Scientist: The target is plastid ribosomal protein bS20c from red algae: MAKNLSAIKRIKTSERNRLINRKYKSVVKTLTKRCLMNIENLENSNLNDVQLSISQVYSKIDKAIKKGAFHPNTGARKKARLARIFAYAQKQQN

The starting nanobody, numbered sequentially, is: QVQLQESGGGLVQPGGSLRLSCAASGTDFDLLILGWYRQAPGKERELVASILSYGGTNYAESVEGRFTISRDNVKNTLYLQMNSLKPEDTAMYYCRDEIDGSWGQGTQVTVSS

Predicted complex (target, then binder):
Amino acid sequence: MAKNLSAIKRIKTSERNRLINRKYKSVVKTLTKRCLMNIENLENSNLNDVQLSISQVYSKIDKAIKKGAFHPNTGARKKARLARIFAYAQKQQN
Amino acid sequence: QVQLQESGGGLVQPGGSLRLSCAASGTDFDLLILGWYRQAPGKERELVASILSYGGTNYAESVEGRFTISRDNVKNTLYLQMNSLKPEDTAMYYCRDEIDGSWGQGTQVTVSS
Repeated sequence: MAKNLSAIKRIKTSERNRLINRKYKSVVKTLTKRCLMNIENLENSNLNDVQLSISQVYSKIDKAIKKGAFHPNTGARKKARLARIFAYAQKQQN
Repeated sequence: QVQLQESGGGLVQPGGSLRLSCAASGTDFDLLILGWYRQAPGKERELVASILSYGGTNYAESVEGRFTISRDNVKNTLYLQMNSLKPEDTAMYYCRDEIDGSWGQGTQVTVSS
């Protein structure tokens, strides 16, 4: 019983880490959704506001990487994909 | 890499309906801009319909009013509802990631008496 305190601590730490990861993933998903809606309505959007929205997603992805919610490669792929979506949307305007 | 898997094809009579599905994995589905393409025997692949992550749809003139593209961002699935099918709709149907150009393996639709 007393010798299992390390196991109990590891279980609580694992649960806290899962909750932190879920929070960061959810925030990144929410910010990404808002950003995509702005990009997909680009003709009615201020370009600077769209670019700011992209920067805000990048910043939150970086925080999520630092907290361990995303592997750095996953974060890099999400950022690159968002940039390509923006470029695609700009080409569709022409 | 995005992995795309089409299903729902089959043999159907003229005037019939089918619903195609495309299951996507390997990336966040919200980051996919998706399209349905088709290739009839001896022809090049052509765009049938496309859909943005949260917005607009675009249709080939030949299918507008008969086909409906939609997506379920919870189930990570793209759909193509095909109504009033004609023999000229006979083709292999593919879903595609419009950003990176990745293709599914295709599902056959055959419209014949």

Where does it sit?

Colleague: On a helical face, where target Leu36, Met37, Ile85 and Tyr88 lie between acidic Glu40 and basic Lys33, Lys78, Arg81 and Arg84. All structures and binding outcomes here are computed, not measured.

Scientist: What about the binder mutations L31E, I33W and I99D? Leu31 rests on target Leu36, Arg81 and Ile85, Ile33 on Tyr88, and Ile99 on Arg81, Arg84, Ile85 and Tyr88.

Colleague: Computed binding drops sharply, leaving no reliable pose. Burying two carboxylates against greasy surface is probably costly, and tryptophan may not fit.

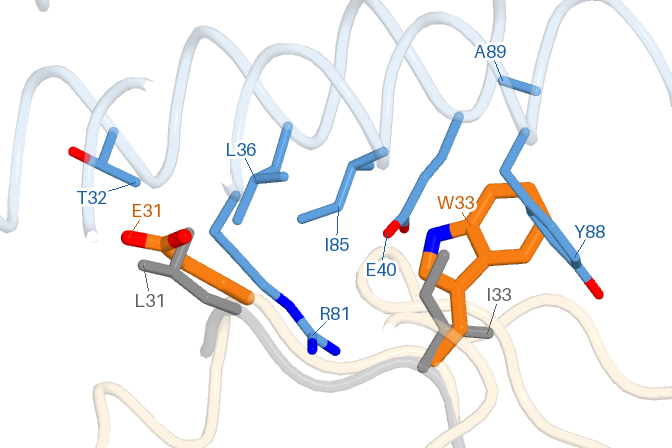
L31E and I33W on the earlier pose near target Leu36, Ile85 and Tyr88, with old side chains gray, new ones orange and target residues blue. In every panel, a dashed line is a polar contact in that particular model; the text goes by what most predictions agree on, which may be fewer bonds.

Scientist: And D28S, D30S, S53A and G55D? The aspartates pair with target Lys78 and Lys29 respectively, while Ser53 and Gly55 hydrogen-bond to target Glu40.

Colleague: That candidate is far inferior by the score and cannot be placed confidently. It gives up two salt bridges and a hydroxyl, and Asp55 may repel Glu40.

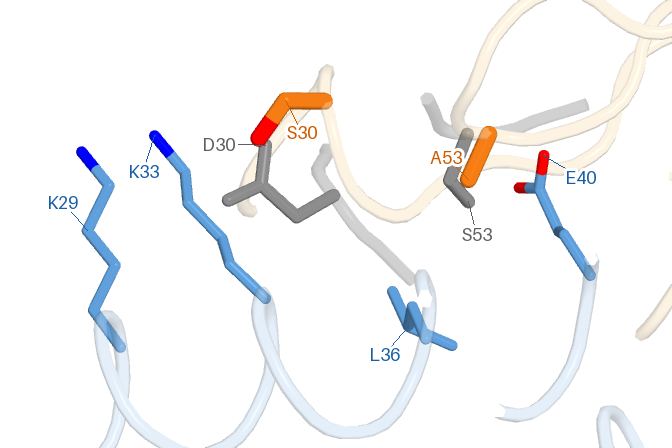
S53A and D30S with target Lys29 and Glu40.

Scientist: Suppose S53A comes with D97T and D100N. Both aspartates pair with target Arg81, and Asp100 also with Arg84.

Colleague: It underperforms badly in silico, again without a dependable pose. Neutralizing the arginines' partners is a plausible cause, though the missing serine hydroxyl may contribute.

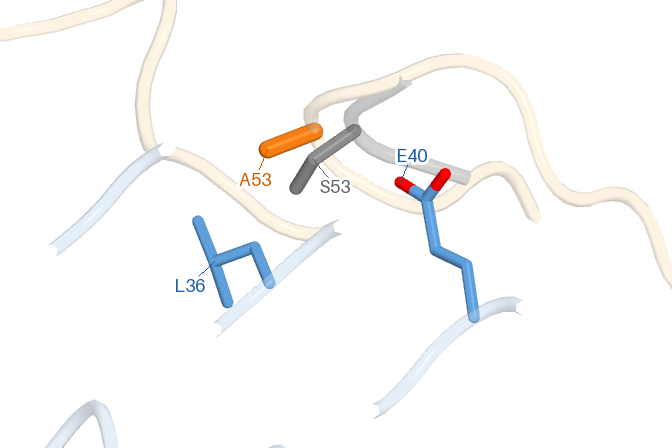
S53A with target Leu36 and Glu40.

Scientist: How about L32T, S53T and Y54F? Leu32 grazes target Arg81, Ser53 bonds to Glu40, and Tyr54 covers Lys33, Leu36 and Met37.

Colleague: It is a poorer predicted binder. Thr32 gains a hydrogen bond to Arg81, and Thr53 and Phe54 keep the old contacts. The cost may lie elsewhere: binder Ile99 leaves Tyr88, and salt bridges to target Lys29 and Arg84 break, although one forms to Arg77.

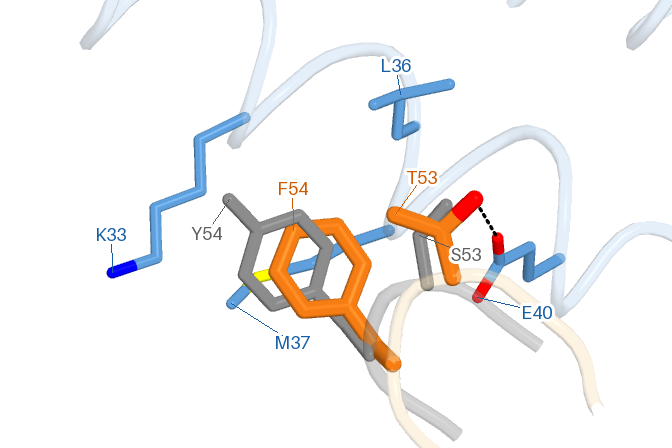
Y54F and S53T with target Lys33, Leu36, Met37 and Glu40.

Scientist: What of D30F, L31Y and L52W? Asp30 pairs with target Lys29, Leu31 lies on Leu36, Arg81 and Ile85, and Leu52 touches Glu40.

Colleague: Computed binding goes up, making this the incumbent. Phe30 lies on target Lys33 and Leu36, Tyr31 on Thr32 and Leu36, and Trp52 spans Glu40, Tyr88 and Ala89. Together the rings probably bury enough nonpolar surface to outweigh the lost salt bridges to Lys29 and Lys78.

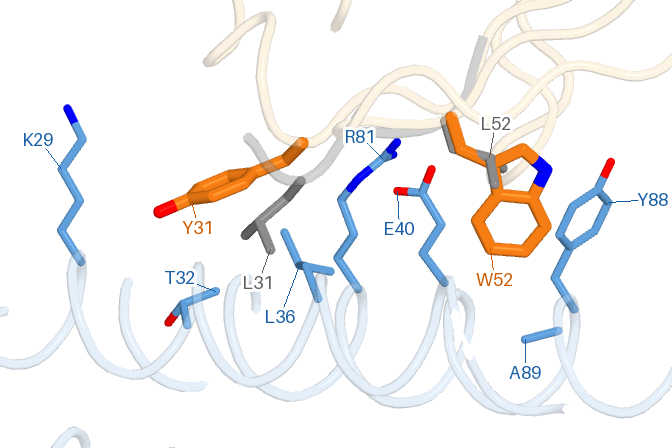
L31Y and L52W with target Thr32, Leu36, Glu40, Tyr88 and Ala89.

Scientist: From there, S53A, Y54D, D97G and I99A? Ser53 now only brushes the target, Tyr54 covers its Lys33, Leu36 and Met37, Asp97 pairs with Arg81, and Ile99 lies against Ile85, Tyr88 and both arginines.

Colleague: Predicted binding collapses, and no convincing pose emerges. Stripping two packing side chains and a salt bridge likely leaves too little grip.

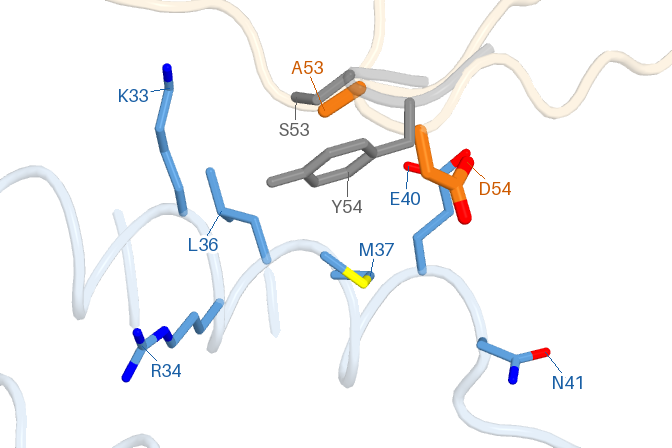
Y54D and S53A on the earlier pose near target Lys33, Met37 and Glu40.

Scientist: And F30M, G55A and I99V? Phe30 touches target Lys33 and Leu36, Gly55's backbone bonds to Glu40, and Ile99 sits as before.

Colleague: This outperforms the incumbent in silico and replaces it. Met30 additionally reaches target Lys29 and Thr32, Ala55 adds packing against Glu40, and Val99 keeps all of isoleucine's partners. Binder Asp28 regains Lys78, and Tyr31 settles against Arg81 and Ile85. A snugger overall fit may explain it.

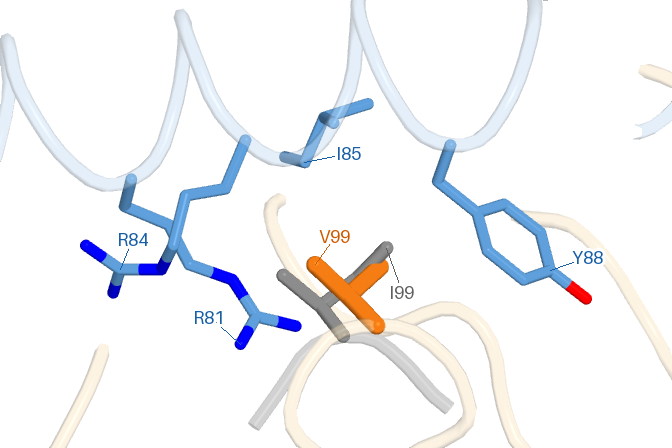
I99V with target Arg81, Arg84, Ile85 and Tyr88.

Scientist: Consider D28E, L32P and Y54G. Asp28 pairs with target Lys78, Leu32 skims Arg81, and Tyr54 spreads over Lys33, Leu36, Met37 and Glu40.

Colleague: The result is a much poorer predicted binder, and its pose shifts. Glu28 pairs with Arg81 and Pro32 meets Leu36 and Ile85, but Gly54 keeps only a backbone bond to Glu40. Losing the ring probably hurts, and proline may distort CDR1.

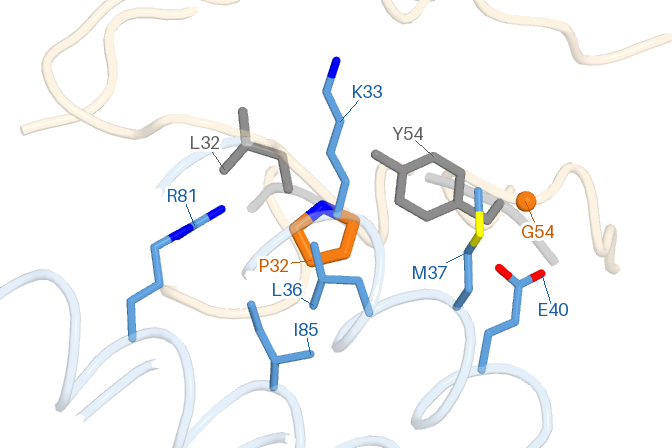
Y54G and L32P with target Leu36, Met37, Glu40 and Ile85.

Scientist: What happens with M30E, L32Q and D100Y? Met30 covers target Lys29, Thr32, Lys33 and Leu36, Leu32 skims Arg81, and Asp100 pairs with both arginines.

Colleague: Computed binding falls steeply. Glu30 and Gln32 hardly reach the target, and Tyr100 lies against the arginines without balancing their charge. Lost packing and lost salt bridges probably both matter.

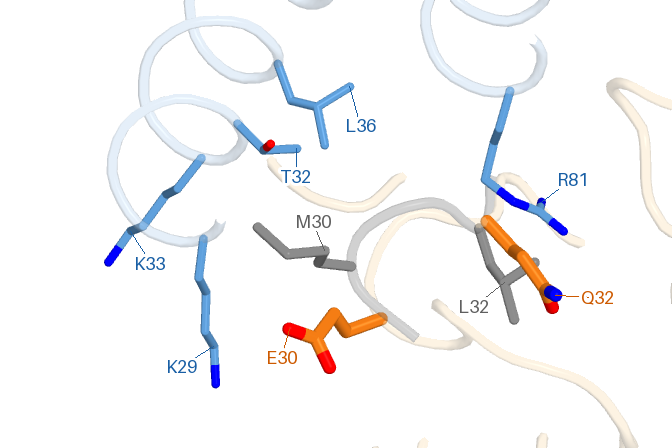
M30E and L32Q with target Lys29, Lys33, Leu36 and Arg81.

Scientist: And S53N, D97E and D100S? Ser53's backbone bonds to target Glu40, Asp97 pairs with Arg81, and Asp100 with Arg81 and Arg84.

Colleague: By the score, it is greatly inferior. Asn53 and Glu97 preserve their contacts, whereas Ser100 merely brushes Arg81. That points to the missing charge at position 100, without isolating it.

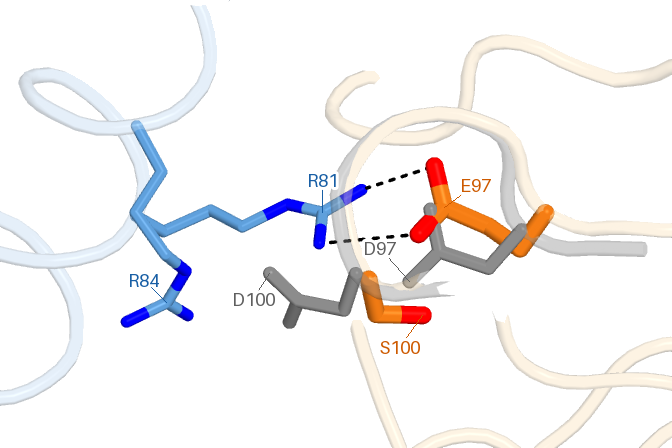
D100S and D97E with target Arg81 and Arg84.

Scientist: How do Y31S, L32I and E98Q fare? Tyr31 touches target Thr32, Leu36, Lys78, Arg81 and Ile85, Leu32 grazes Arg81, and Glu98 leans on Tyr88.

Colleague: They underperform heavily in silico. Ile32 and Gln98 behave like their predecessors, but Ser31 scarcely makes contact. Serine likely leaves a gap where the ring was.

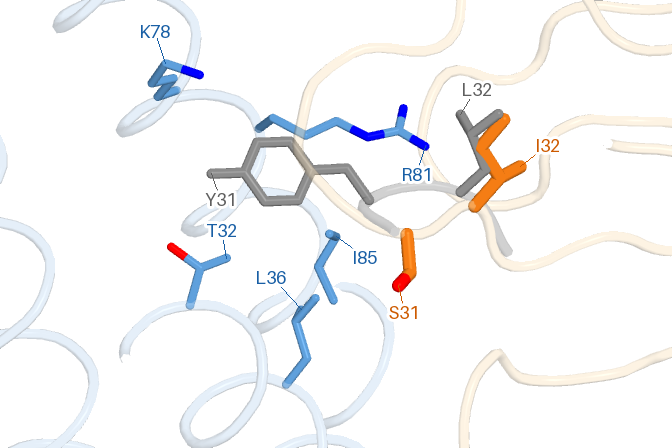
Y31S and L32I with target Thr32, Leu36, Arg81 and Ile85.

Scientist: Take D28E, W52V, Y54L and A55N. Asp28 pairs with target Lys78, Trp52 spans Glu40, Tyr88, Ala89 and Gln92, Tyr54 covers the Met37 patch, and Ala55 abuts Glu40.

Colleague: Predicted binding goes far down, with no trustworthy pose. Smaller aliphatic side chains presumably cannot cover what two rings did, and asparagine may crowd Glu40.

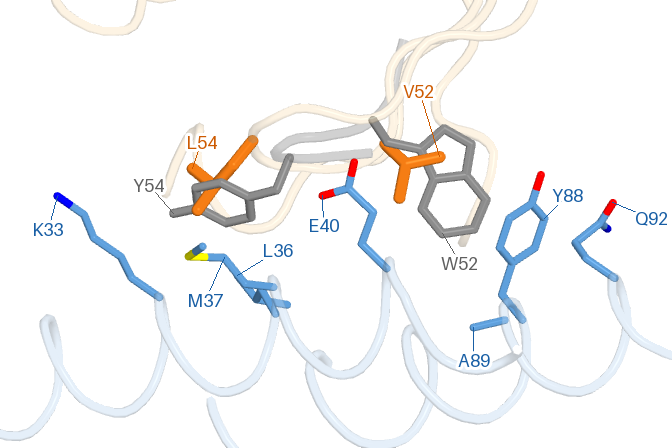
Y54L and W52V with target Met37, Glu40, Tyr88 and Ala89.

Scientist: What about S53W, Y54H and E98K? Ser53 bonds to target Glu40, Tyr54 covers Lys33, Leu36, Met37 and Glu40, and Glu98 touches Tyr88.

Colleague: The combination is inferior by the score. Trp53 gains packing on target Leu36, Ile39, Glu40 and Ile85, and Lys98 still meets Tyr88, but His54 packs against Met37 alone. Binder Met30 also loses Leu36, so the new bulk may displace its neighbours.

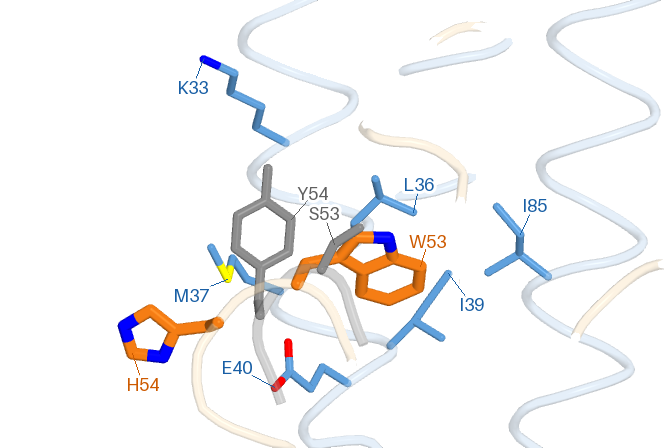
Y54H and S53W with target Leu36, Met37, Ile39 and Glu40.

Scientist: And D28E, M30F, S53Q and A55G? Asp28 pairs with target Lys78, Met30 stretches from Lys29 to Leu36, and Ser53 and Ala55 bond to Glu40 through their backbones.

Colleague: That gives a better predicted binder, which becomes the incumbent. Glu28 pairs with Arg81, Phe30 rests on Lys33 and Leu36, and Gln53 and Gly55 keep their backbone bonds. Binder Gly56 regains a bond to Glu40, and Tyr54 one to Lys33's backbone. CDR2 may seat better, but some packing disappears, so the contacts explain this only partly.

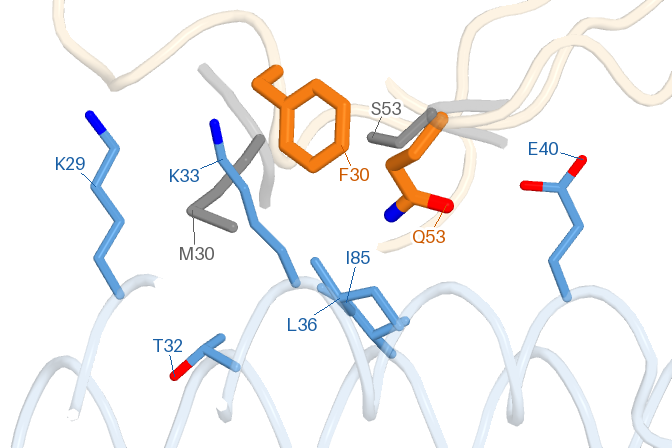
M30F and S53Q with target Lys33, Leu36 and Glu40.

Scientist: What do F30E, W52K and G56R do? Phe30 touches target Lys33 and Leu36, Trp52 spans Glu40, Tyr88 and Ala89, and Gly56 bonds to Glu40.

Colleague: Computed binding goes down. Arg56 adds a salt bridge to target Glu43, but Glu30 barely reaches Lys29 and Lys52 retains only Glu40. The new charge pairing apparently cannot repay the lost aromatic packing.

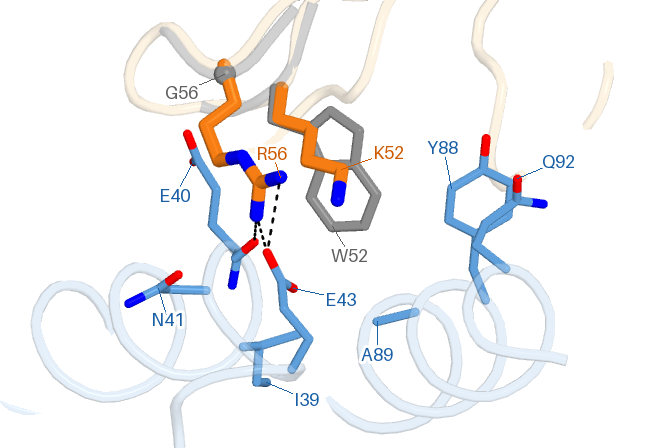
W52K and G56R with target Glu40, Glu43, Tyr88 and Ala89.

Scientist: How about Y31I, Q53V, V99I and D100G? Tyr31 touches target Thr32, Leu36 and Arg81, Gln53 bonds to Glu40, Val99 meets Arg84, Ile85 and Tyr88, and Asp100 pairs with Arg84.

Colleague: It is a far poorer predicted binder. Val53 gains Leu36 and Ile99 gains Arg81, but Ile31 loses Thr32 and Gly100 forms no salt bridge. Those losses probably dominate.

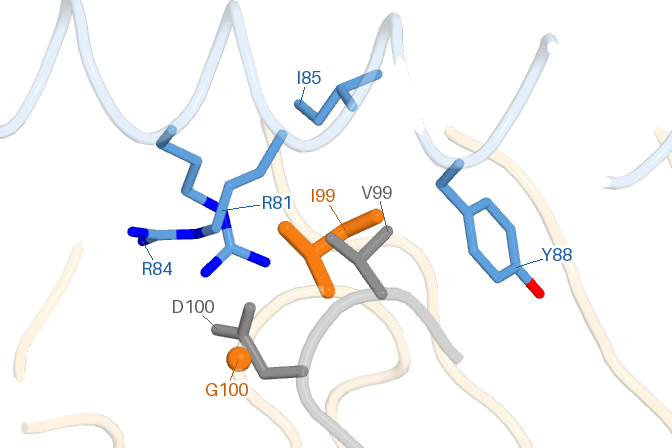
V99I and D100G with target Arg81, Arg84, Ile85 and Tyr88.

Scientist: And E28K, Y31P and G55L? Glu28 pairs with target Arg81, Tyr31 lies on Thr32, Leu36 and Arg81, and Gly55 bonds to Glu40.

Colleague: In silico it underperforms severely and finds no credible pose. Lysine may repel Arg81, proline lacks the aromatic ring, and leucine may crowd Glu40.

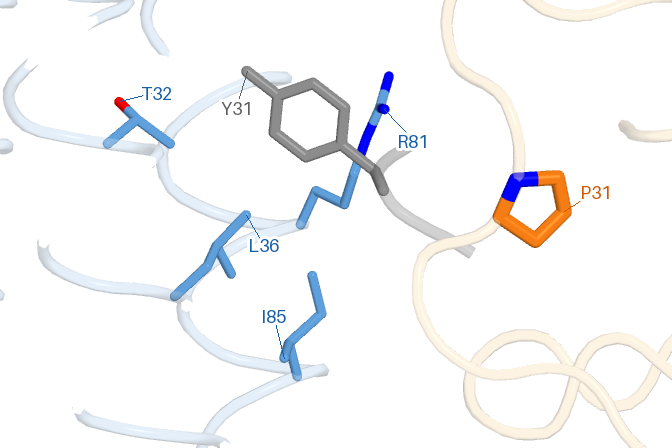
Y31P on the earlier pose near target Thr32, Leu36 and Arg81.

Scientist: Which design comes out best overall?

Colleague: The incumbent carrying D28E, D30F, L31Y, L52W, S53Q and I99V. Its modelled interface is confident, and it is a far better predicted binder than the start: QVQLQESGGGLVQPGGSLRLSCAASGTEFFYLILGWYRQAPGKERELVASIWQYGGTNYAESVEGRFTISRDNVKNTLYLQMNSLKPEDTAMYYCRDEVDGSWGQGTQVTVSS

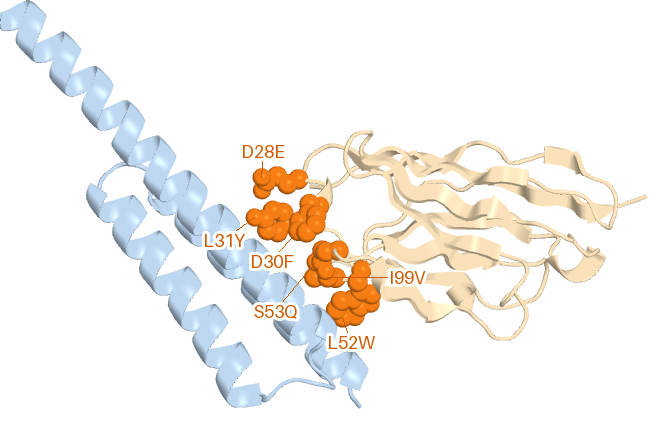
The final complex, with the target pale blue, the binder pale orange and side chains differing from the start as orange spheres.

Scientist: So what does this target want?

Colleague: The predictions favor broad nonpolar coverage flanked by acids, though mutations came in groups, so individual roles are inferred. They favor phenylalanine or methionine at binder position 30 and tyrosines at 31 and 54, covering target Thr32, Lys33, Leu36 and Met37. Binder Trp52 and a valine or isoleucine at 99 suit the surface around target Tyr88. Binder positions 53 to 56 hold target Glu40 through their backbone, with glycine or alanine at 55. Acids at binder 28 and 100 complement the target's basic patch, including Arg81 and Arg84. The predictions disfavor shrinking the rings at 31, 52 and 54, charging the packing positions, enlarging 55 beyond alanine and giving up Asp100.